# Nanobody side chains against quinol monooxygenase

The starting design is a nanobody that sits across a helical face, a loop and a strand of its target, quinol monooxygenase.

Target sequence: MYTVAVSFIVPADRRDEFVAAALEDGRRSTADEPGTRAFDLITDAEDPNRFYLYEAYDDEAAFDAHCEGEHFAKFFEAVGGWAEGPTWLLRGTRVADPATV

Starting design: QLQLVESGGGLVQAGGSMRLSCAASGTDRIFFMGWHRQAPGKQRELVARIYKAGTAYDDSVKGRFTISRDNTKNTVYLQMNSLKVEDTAVYYCAAQPSRVSDTRDFWDYWGQGTQVTVSS

The two are predicted to dock like this:
Amino acid sequence: MYTVAVSFIVPADRRDEFVAAALEDGRRSTADEPGTRAFDLITDAEDPNRFYLYEAYDDEAAFDAHCEGEHFAKFFEAVGGWAEGPTWLLRGTRVADPATV
Amino acid sequence: QLQLVESGGGLVQAGGSMRLSCAASGTDRIFFMGWHRQAPGKQRELVARIYKAGTAYDDSVKGRFTISRDNTKNTVYLQMNSLKVEDTAVYYCAAQPSRVSDTRDFWDYWGQGTQVTVSS
Repeated sequence: MYTVAVSFIVPADRRDEFVAAALEDGRRSTADEPGTRAFDLITDAEDPNRFYLYEAYDDEAAFDAHCEGEHFAKFFEAVGGWAEGPTWLLRGTRVADPATV
Repeated sequence: QLQLVESGGGLVQAGGSMRLSCAASGTDRIFFMGWHRQAPGKQRELVARIYKAGTAYDDSVKGRFTISRDNTKNTVYLQMNSLKVEDTAVYYCAAQPSRVSDTRDFWDYWGQGTQVTVSS
């Protein structure tokens, strides 16, 4: 599983707008895109204006398809003029599950 | 590593048009490119940015400015139409490579800037 983490900084007066757009992207992407497996929006523990997206995809090609997809494009058009991000924190492949009992 | 070089700035009358170019050279794969501007006595502000298929604009330039990118030349353009005196600023090109950021800043690379002056 291909895993991505990114951060955003948003203006305080646009936090609710950012949250709505990010959750819509995640909801639509996981429903409509076969390779998009998880999409978590996370608030930073110390800075209320900093957010993280923690995302999981079948593989890197599935992540590329999400980035070229209509749901990410809609999100970026909505927030990209004022949100700072996505800033890359993590790109990698999930290590296989441990052995069974 | 990237080096960014802006061109196309100058003097233009209000209501006129101007096209800025920014050529990127180097070995890093580029994910985002964009433009910022800084007017005298003001902070640097986002104008527009572009990735693969998507664009985003500051509200003050929507409908007047168009960002575009030629991936074969690693070049980003800013077409500025219906220019106003308040568009007068130094315009900076910026890029984000396809790699994890060391500094948590969105932009890792900046150009030196090109002056745009809009006269009434």

All structures and binding effects here are computed, not measured, and may be mistaken. Numbering runs sequentially along each chain rather than by an antibody scheme, and residues belong to the binder unless marked as the target's.

In CDR1, F31 rests on target C67 and W88, and F32 on target F76 and P86. CDR2 places Y51 against target F72 and F76, pairs K52 with target E68, and uses R49 to hydrogen-bond to the target loop's backbone. CDR3 follows that loop into the strand, as far as target L90.

## The strand and the CDR2 surface

What happens when the starting design takes the CDR3 swaps Q96I and V100I?

Prediction: Binding is weaker, so the start remains the running best. Q96 hydrogen-bonds to target W88 and the backbone of target P86, which an isoleucine side chain cannot do. I100 loses valine's packing on target L89 and L90, and the backbone bond from S101 to target W88 also goes. Either swap could be responsible.

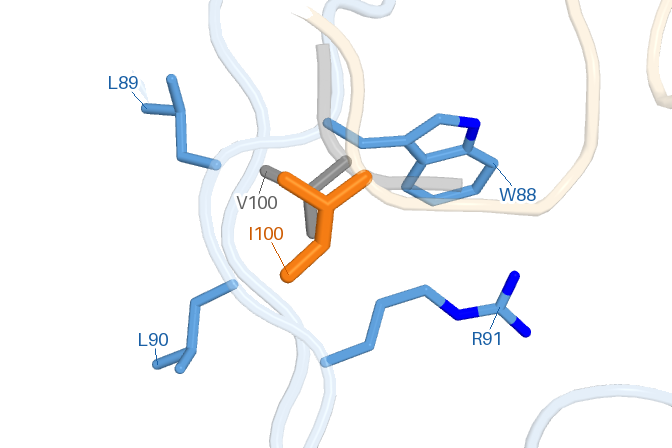
V100I beside target W88, L89, L90 and R91, with the old side chain gray, the new one orange and target residues blue. Only one of the repeated predictions is pictured each time, with dashes for its possible hydrogen bonds; the description keeps to bonds found in a majority of the models.

How does a mutant with Y51E, Y57K and S101L fare?

Prediction: The modelled interaction gets much weaker, and the mutant is dropped. Beforehand, Y51 lies on target F72 and F76, Y57 grazes target G81, and S101 shares a backbone bond with target W88. The mutant cannot be placed reliably, so its contacts are unknown, though a carboxylate would plausibly suit two phenyl rings poorly.

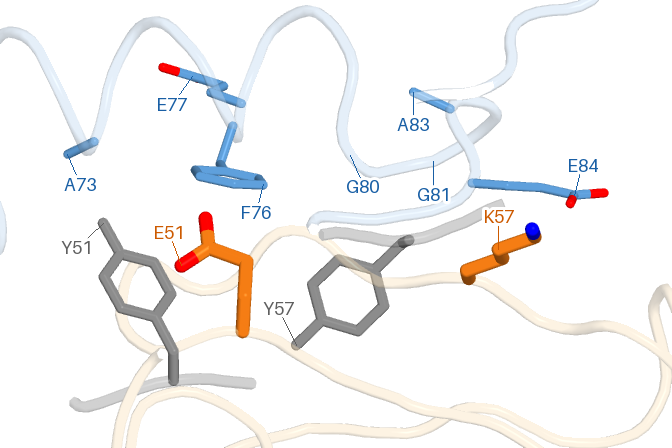
Y51E and Y57K with target A73, F76, E77, G80 and G81.

What follows from R49S with V100E?

Prediction: Binding is weaker, and neither swap is kept. Serine is probably too short to reproduce arginine's bonds to the backbone of target G80, A83 and G85, while glutamate puts a charge where valine meets target L89 and L90. Both explanations are tentative because this mutant's pose is uncertain.

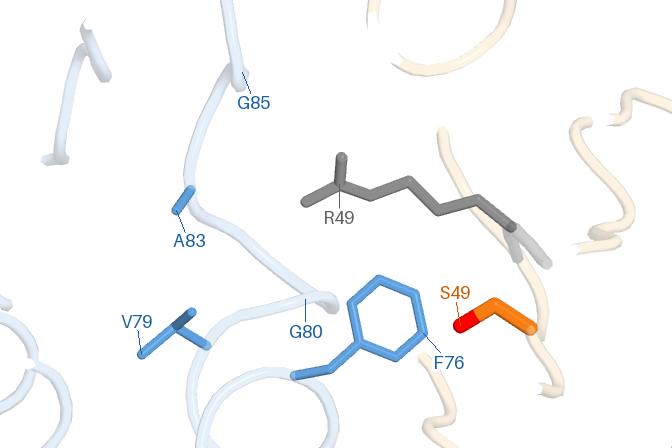
R49S with target F76, G80, A83 and G85.

Do Y51F, D105E and F106L alter binding?

Prediction: The modelled interaction gets stronger, making this the running best. F51 keeps tyrosine's contacts with target F72 and F76 and adds target A73. D105 sits near the like-charged target E84, whereas E105 has no settled partner. L106 covers target E84 and G85, where phenylalanine covers target G85 and P86.

Nearby, A53 gains target E68 and V100 gains target W88, although Q96 and S101 lose their hydrogen bonds to that tryptophan. Better nonpolar packing and less repulsion may both contribute.

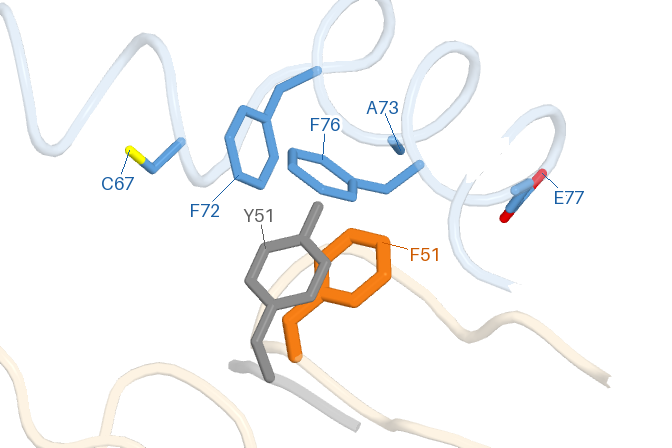
Y51F among target C67, F72, A73, F76 and E77.

## Around the target's W88 and glycine-rich loop

On this new background, what do A53G and V100I do?

Prediction: Binding is about the same, and the running best stands. Glycine gives up alanine's packing on target E68 and A73. I100 retains target W88, L90 and R91 but loses target L89. These small contacts seem dispensable here, unless the swaps offset each other.

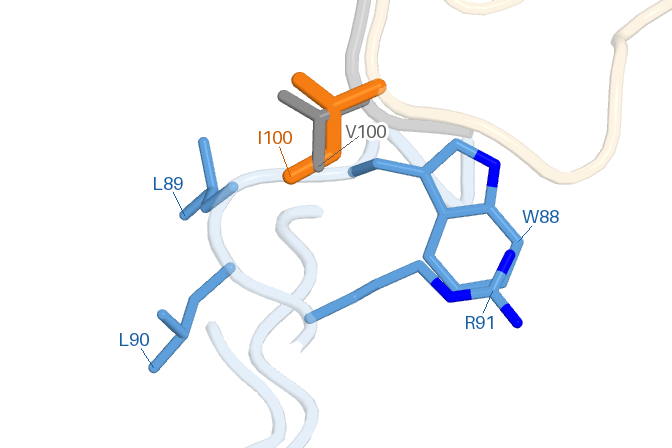
V100I against target W88, L89, L90 and R91.

Where does pairing F31V with S98E lead?

Prediction: The modelled interaction hardly changes, so neither swap carries forward. Valine loses the ring's contacts with target C67, F72 and W88, while E98 replaces a backbone hydrogen bond to target R91 with a salt bridge. Q96 and P97 lose their bonds to the target as A53 and S101 gain backbone bonds. Gains and losses may roughly cancel.

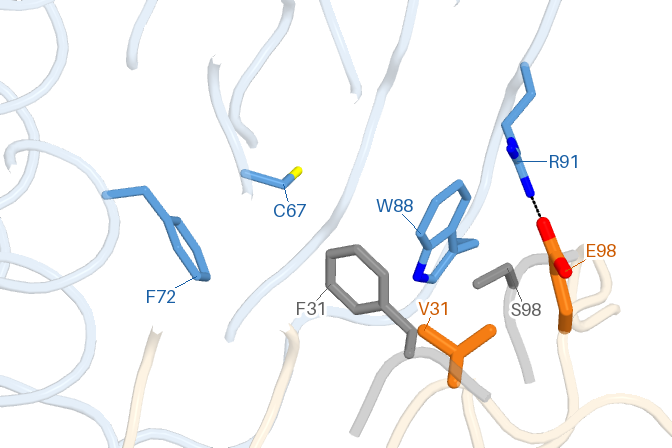
F31V and S98E with target C67, F72, W88 and R91.

What is the effect of R49M and Y57R?

Prediction: Binding is far weaker, and the mutant is set aside. Methionine still touches target G80, but its side chain cannot donate arginine's hydrogen bonds to the backbone of target G80, A83 and G85. Position 57 only brushes target G81 with either residue, making R49M the likelier cause.

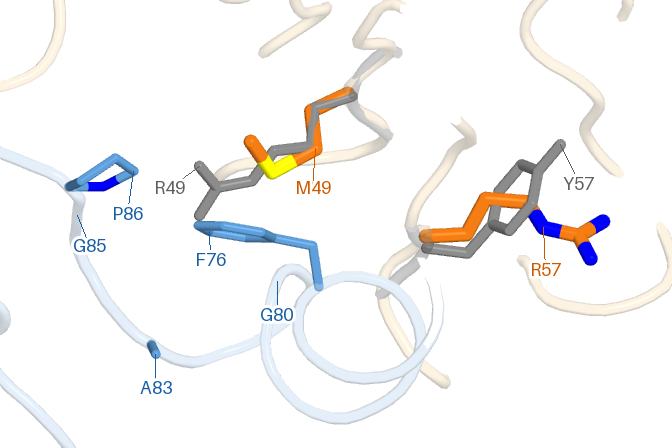
R49M and Y57R with target F76, G80, A83, G85 and P86.

## The helical face and its neighbours

How do two isoleucine swaps, G54I and P97I, compare with the running best?

Prediction: Binding is stronger, and both carry forward. G54 scarcely reaches target E77, whereas I54 lays a branched hydrocarbon on target F72 and A73. Position 97 keeps its backbone bond to target W88. F51 trades target F76 for target C67, while A53 loses target E68 and V100 loses target R91. The added hydrophobic cover at 54 is a plausible cause, but it is not tested alone.

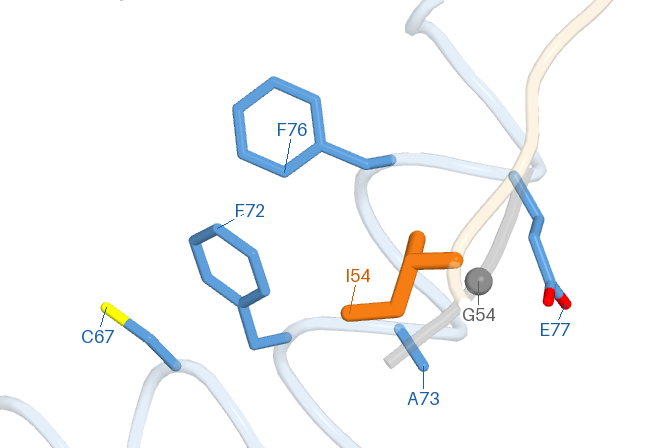
G54I beside target C67, F72, A73, F76 and E77.

What comes of adding F32W and E105T?

Prediction: The modelled interaction gets stronger, and this mutant becomes the running best. Tryptophan keeps phenylalanine's contacts with target F76 and P86, and its larger ring also reaches target F72, although R49 stops packing on target F76. Position 105 just skims target T87 before and after, so the wider aromatic contact probably matters more.

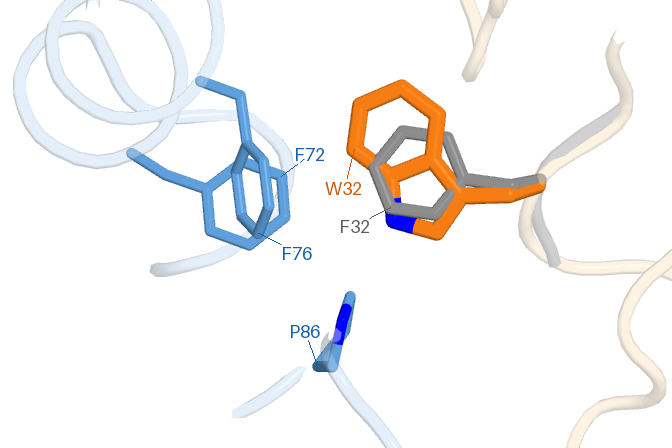
F32W with target F72, F76 and P86.

How does the design respond to W32M, V100I and L106I?

Prediction: Binding is weaker, leaving the running best in place. M32 holds target F76 but loses target F72 and P86, and I106 also releases target P86. I100 adds target R91, and several CDR2 residues gain target F76. However, F31 leaves target C67 and F72, and I97 loses its backbone bond. A flexible chain at 32 may substitute poorly for a broad ring.

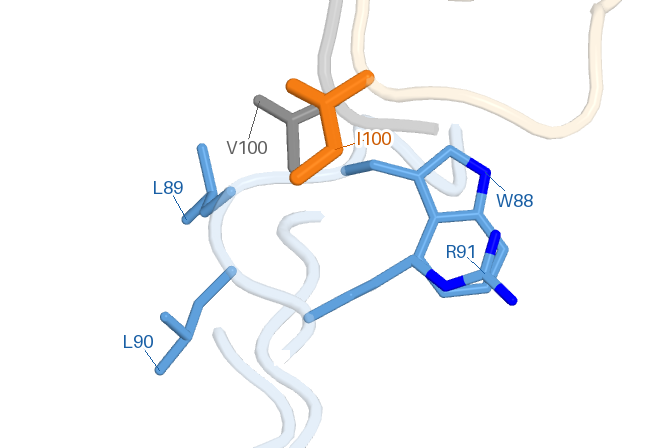
V100I alongside target W88, L89, L90 and R91.

What about D58N together with S98T?

Prediction: Binding is essentially unchanged, and the swaps are not retained. Position 58 only grazes target G81, charged or not. T98 keeps the hydrogen bond to target R91, as might be expected of a bond made through the binder's backbone.

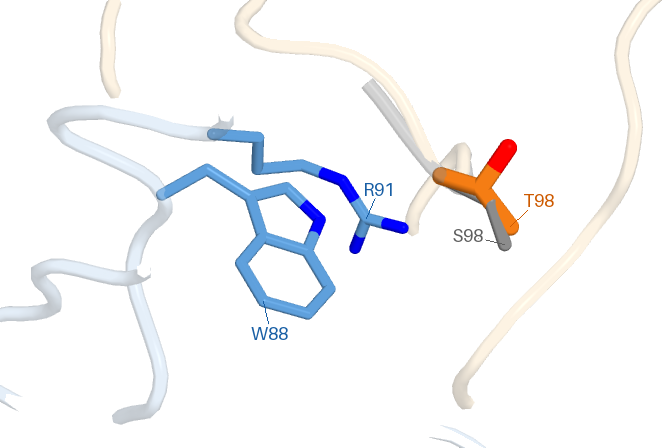
S98T near target W88 and R91.

What do W32E and K52Y do to the interaction?

Prediction: It gets weaker in the model, so the running best stays. E32 makes only glancing contact with target F76 and P86, in the nonpolar patch that tryptophan covers. Y52 exchanges lysine's salt bridge with target E68 for a hydrogen bond to target D64 and packing on target D64, C67 and E68. F31 and L106 also lose contacts. The missing indole, the missing charge pair or both could explain the result.

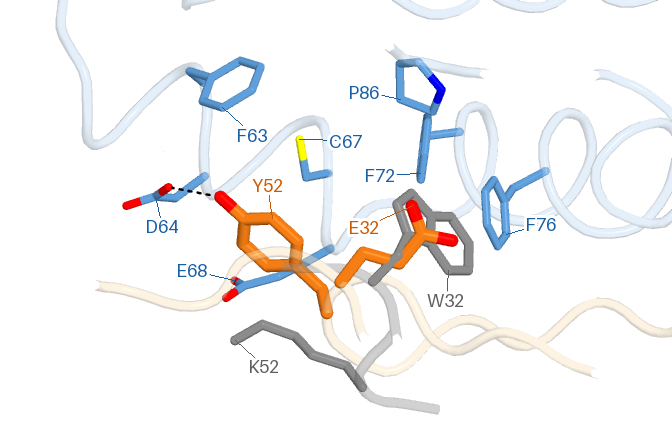
K52Y and W32E with target D64, C67, E68, F72, F76 and P86.

## Across helix, loop and strand

What results from combining F31Q and S98Y?

Prediction: Binding is weaker, and both swaps are discarded. Q31 touches and hydrogen-bonds to target W88 but loses target C67 and F72. Y98 keeps the backbone bond and adds packing on target W88 and R91, while R29 gains a salt bridge with target E60. The contacts do not settle the cause, since the F31V and S98E mutant also lacks the ring at 31 yet holds level.

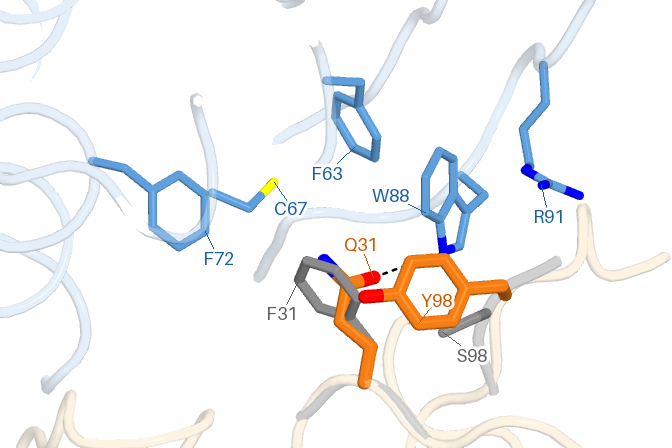
F31Q and S98Y with target C67, F72, W88 and R91.

How does R49Q perform alongside R104F?

Prediction: The modelled interaction gets much weaker, and the running best is unchanged. Q49 packs against target F76 and bonds to the backbone of target G80, but no longer to target A83 or G85. F104 turns a light touch on the strand into packing on target L89, while F31 and L106 shed contacts. As with serine and methionine at 49, the likely problem is losing arginine's long reach and multiple donors.

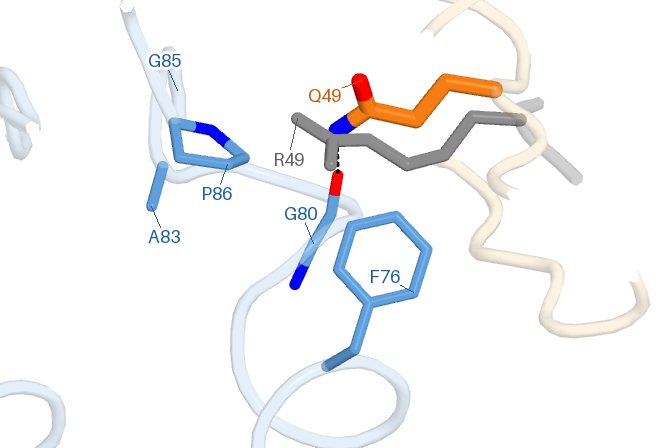
R49Q beside target F76, G80, A83, G85 and P86.

Does anything change with I97V and R99I?

Prediction: Binding is weaker, so I97 and R99 stay. V97 preserves the backbone bond to target W88. R99 lightly touches target W88 and R91, and I99 only the former, while L106 gains a backbone bond to target T87. These contacts offer no clear explanation.

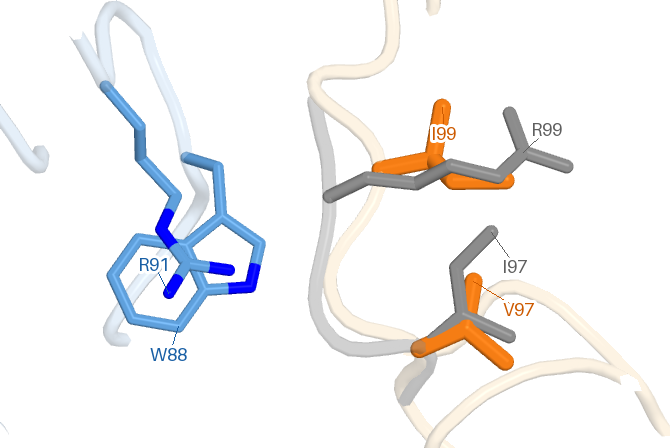
I97V and R99I near target W88 and R91.

What happens with I54V and Q96M?

Prediction: Binding is far weaker, and the mutant is not kept. V54 retains isoleucine's partners, target F72 and A73. M96 rests on target P86 but lacks glutamine's hydrogen bond there and its packing on target W88. W32 and L106 both lose target P86, though S98 gains a bond to target R91. Disturbed packing around the proline may matter more than Q96's bond, which the F31V and S98E mutant loses without net cost.

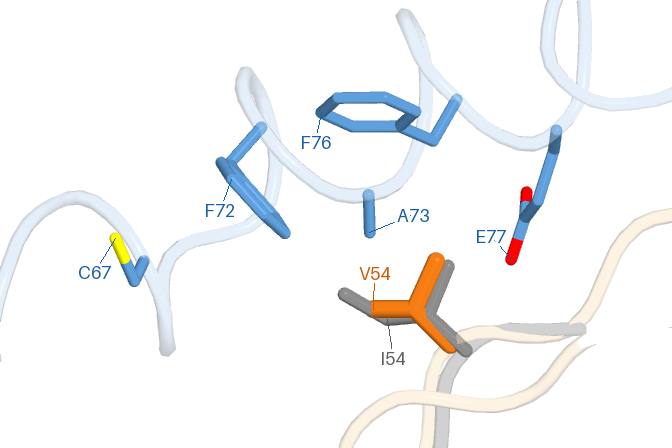
I54V with target C67, F72, A73, F76 and E77.

How do W32F, I54L and S98Q fare together?

Prediction: The modelled interaction gets weaker, and none is adopted. F32 keeps target F76 and P86 but misses target F72. F31 also loses that ring, and L106 loses target P86. L54 adds target F76 and Q98 adds target W88, apparently without compensating. This fits a preference for tryptophan at 32, though it does not isolate one.

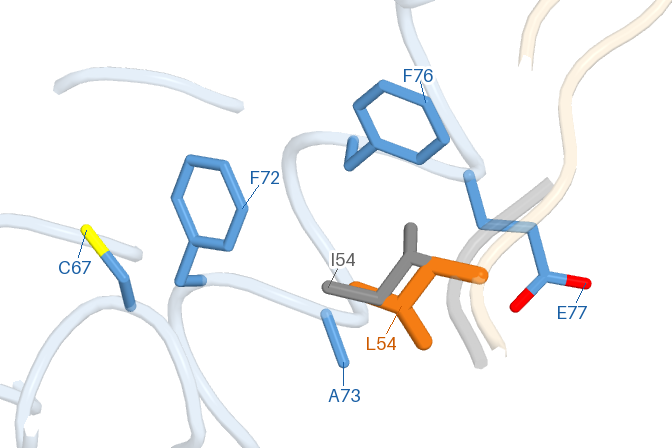
I54L among target C67, F72, A73, F76 and E77.

## The whole interface

The overall best carries F32W, Y51F, G54I, P97I, D105T and F106L relative to the start. Its predicted binding is far stronger, and its interface is modelled with confidence.

Final design: QLQLVESGGGLVQAGGSMRLSCAASGTDRIFWMGWHRQAPGKQRELVARIFKAITAYDDSVKGRFTISRDNTKNTVYLQMNSLKVEDTAVYYCAAQISRVSDTRTLWDYWGQGTQVTVSS

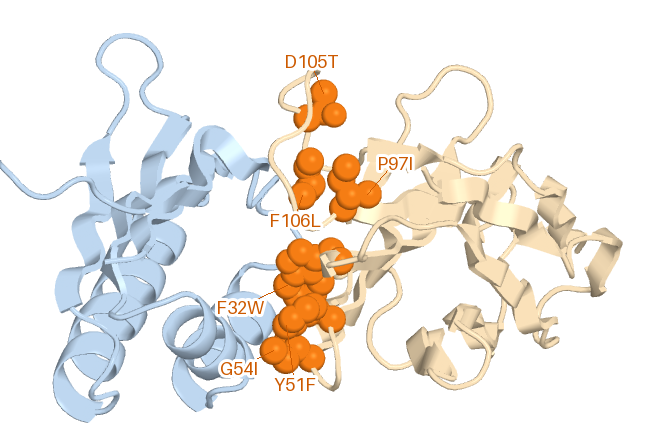
The final complex, with the target pale blue, the binder pale orange and side chains that differ from the start as orange spheres.

On the helical face, the predictions favor broad hydrophobic cover of target F72 by F31, W32, F51 and I54, with K52 pairing with target E68 at the edge. Extra CDR2 packing on target F76 repeatedly accompanies weaker predicted binding and seems no substitute.

At the target's loop, they favor arginine at 49 to bond with the backbone, and glutamine at 96 with leucine at 106 around target P86. Along the strand, they favor backbone bonds from I97 and position 98, where some side-chain variation is tolerated, and a small hydrophobic residue at 100.

The predictions argue against replacing R49, making 96 nonpolar, shrinking W32, or putting acidic side chains against the target's aromatic patch. Because every mutant combines swaps, each of these preferences remains an inference.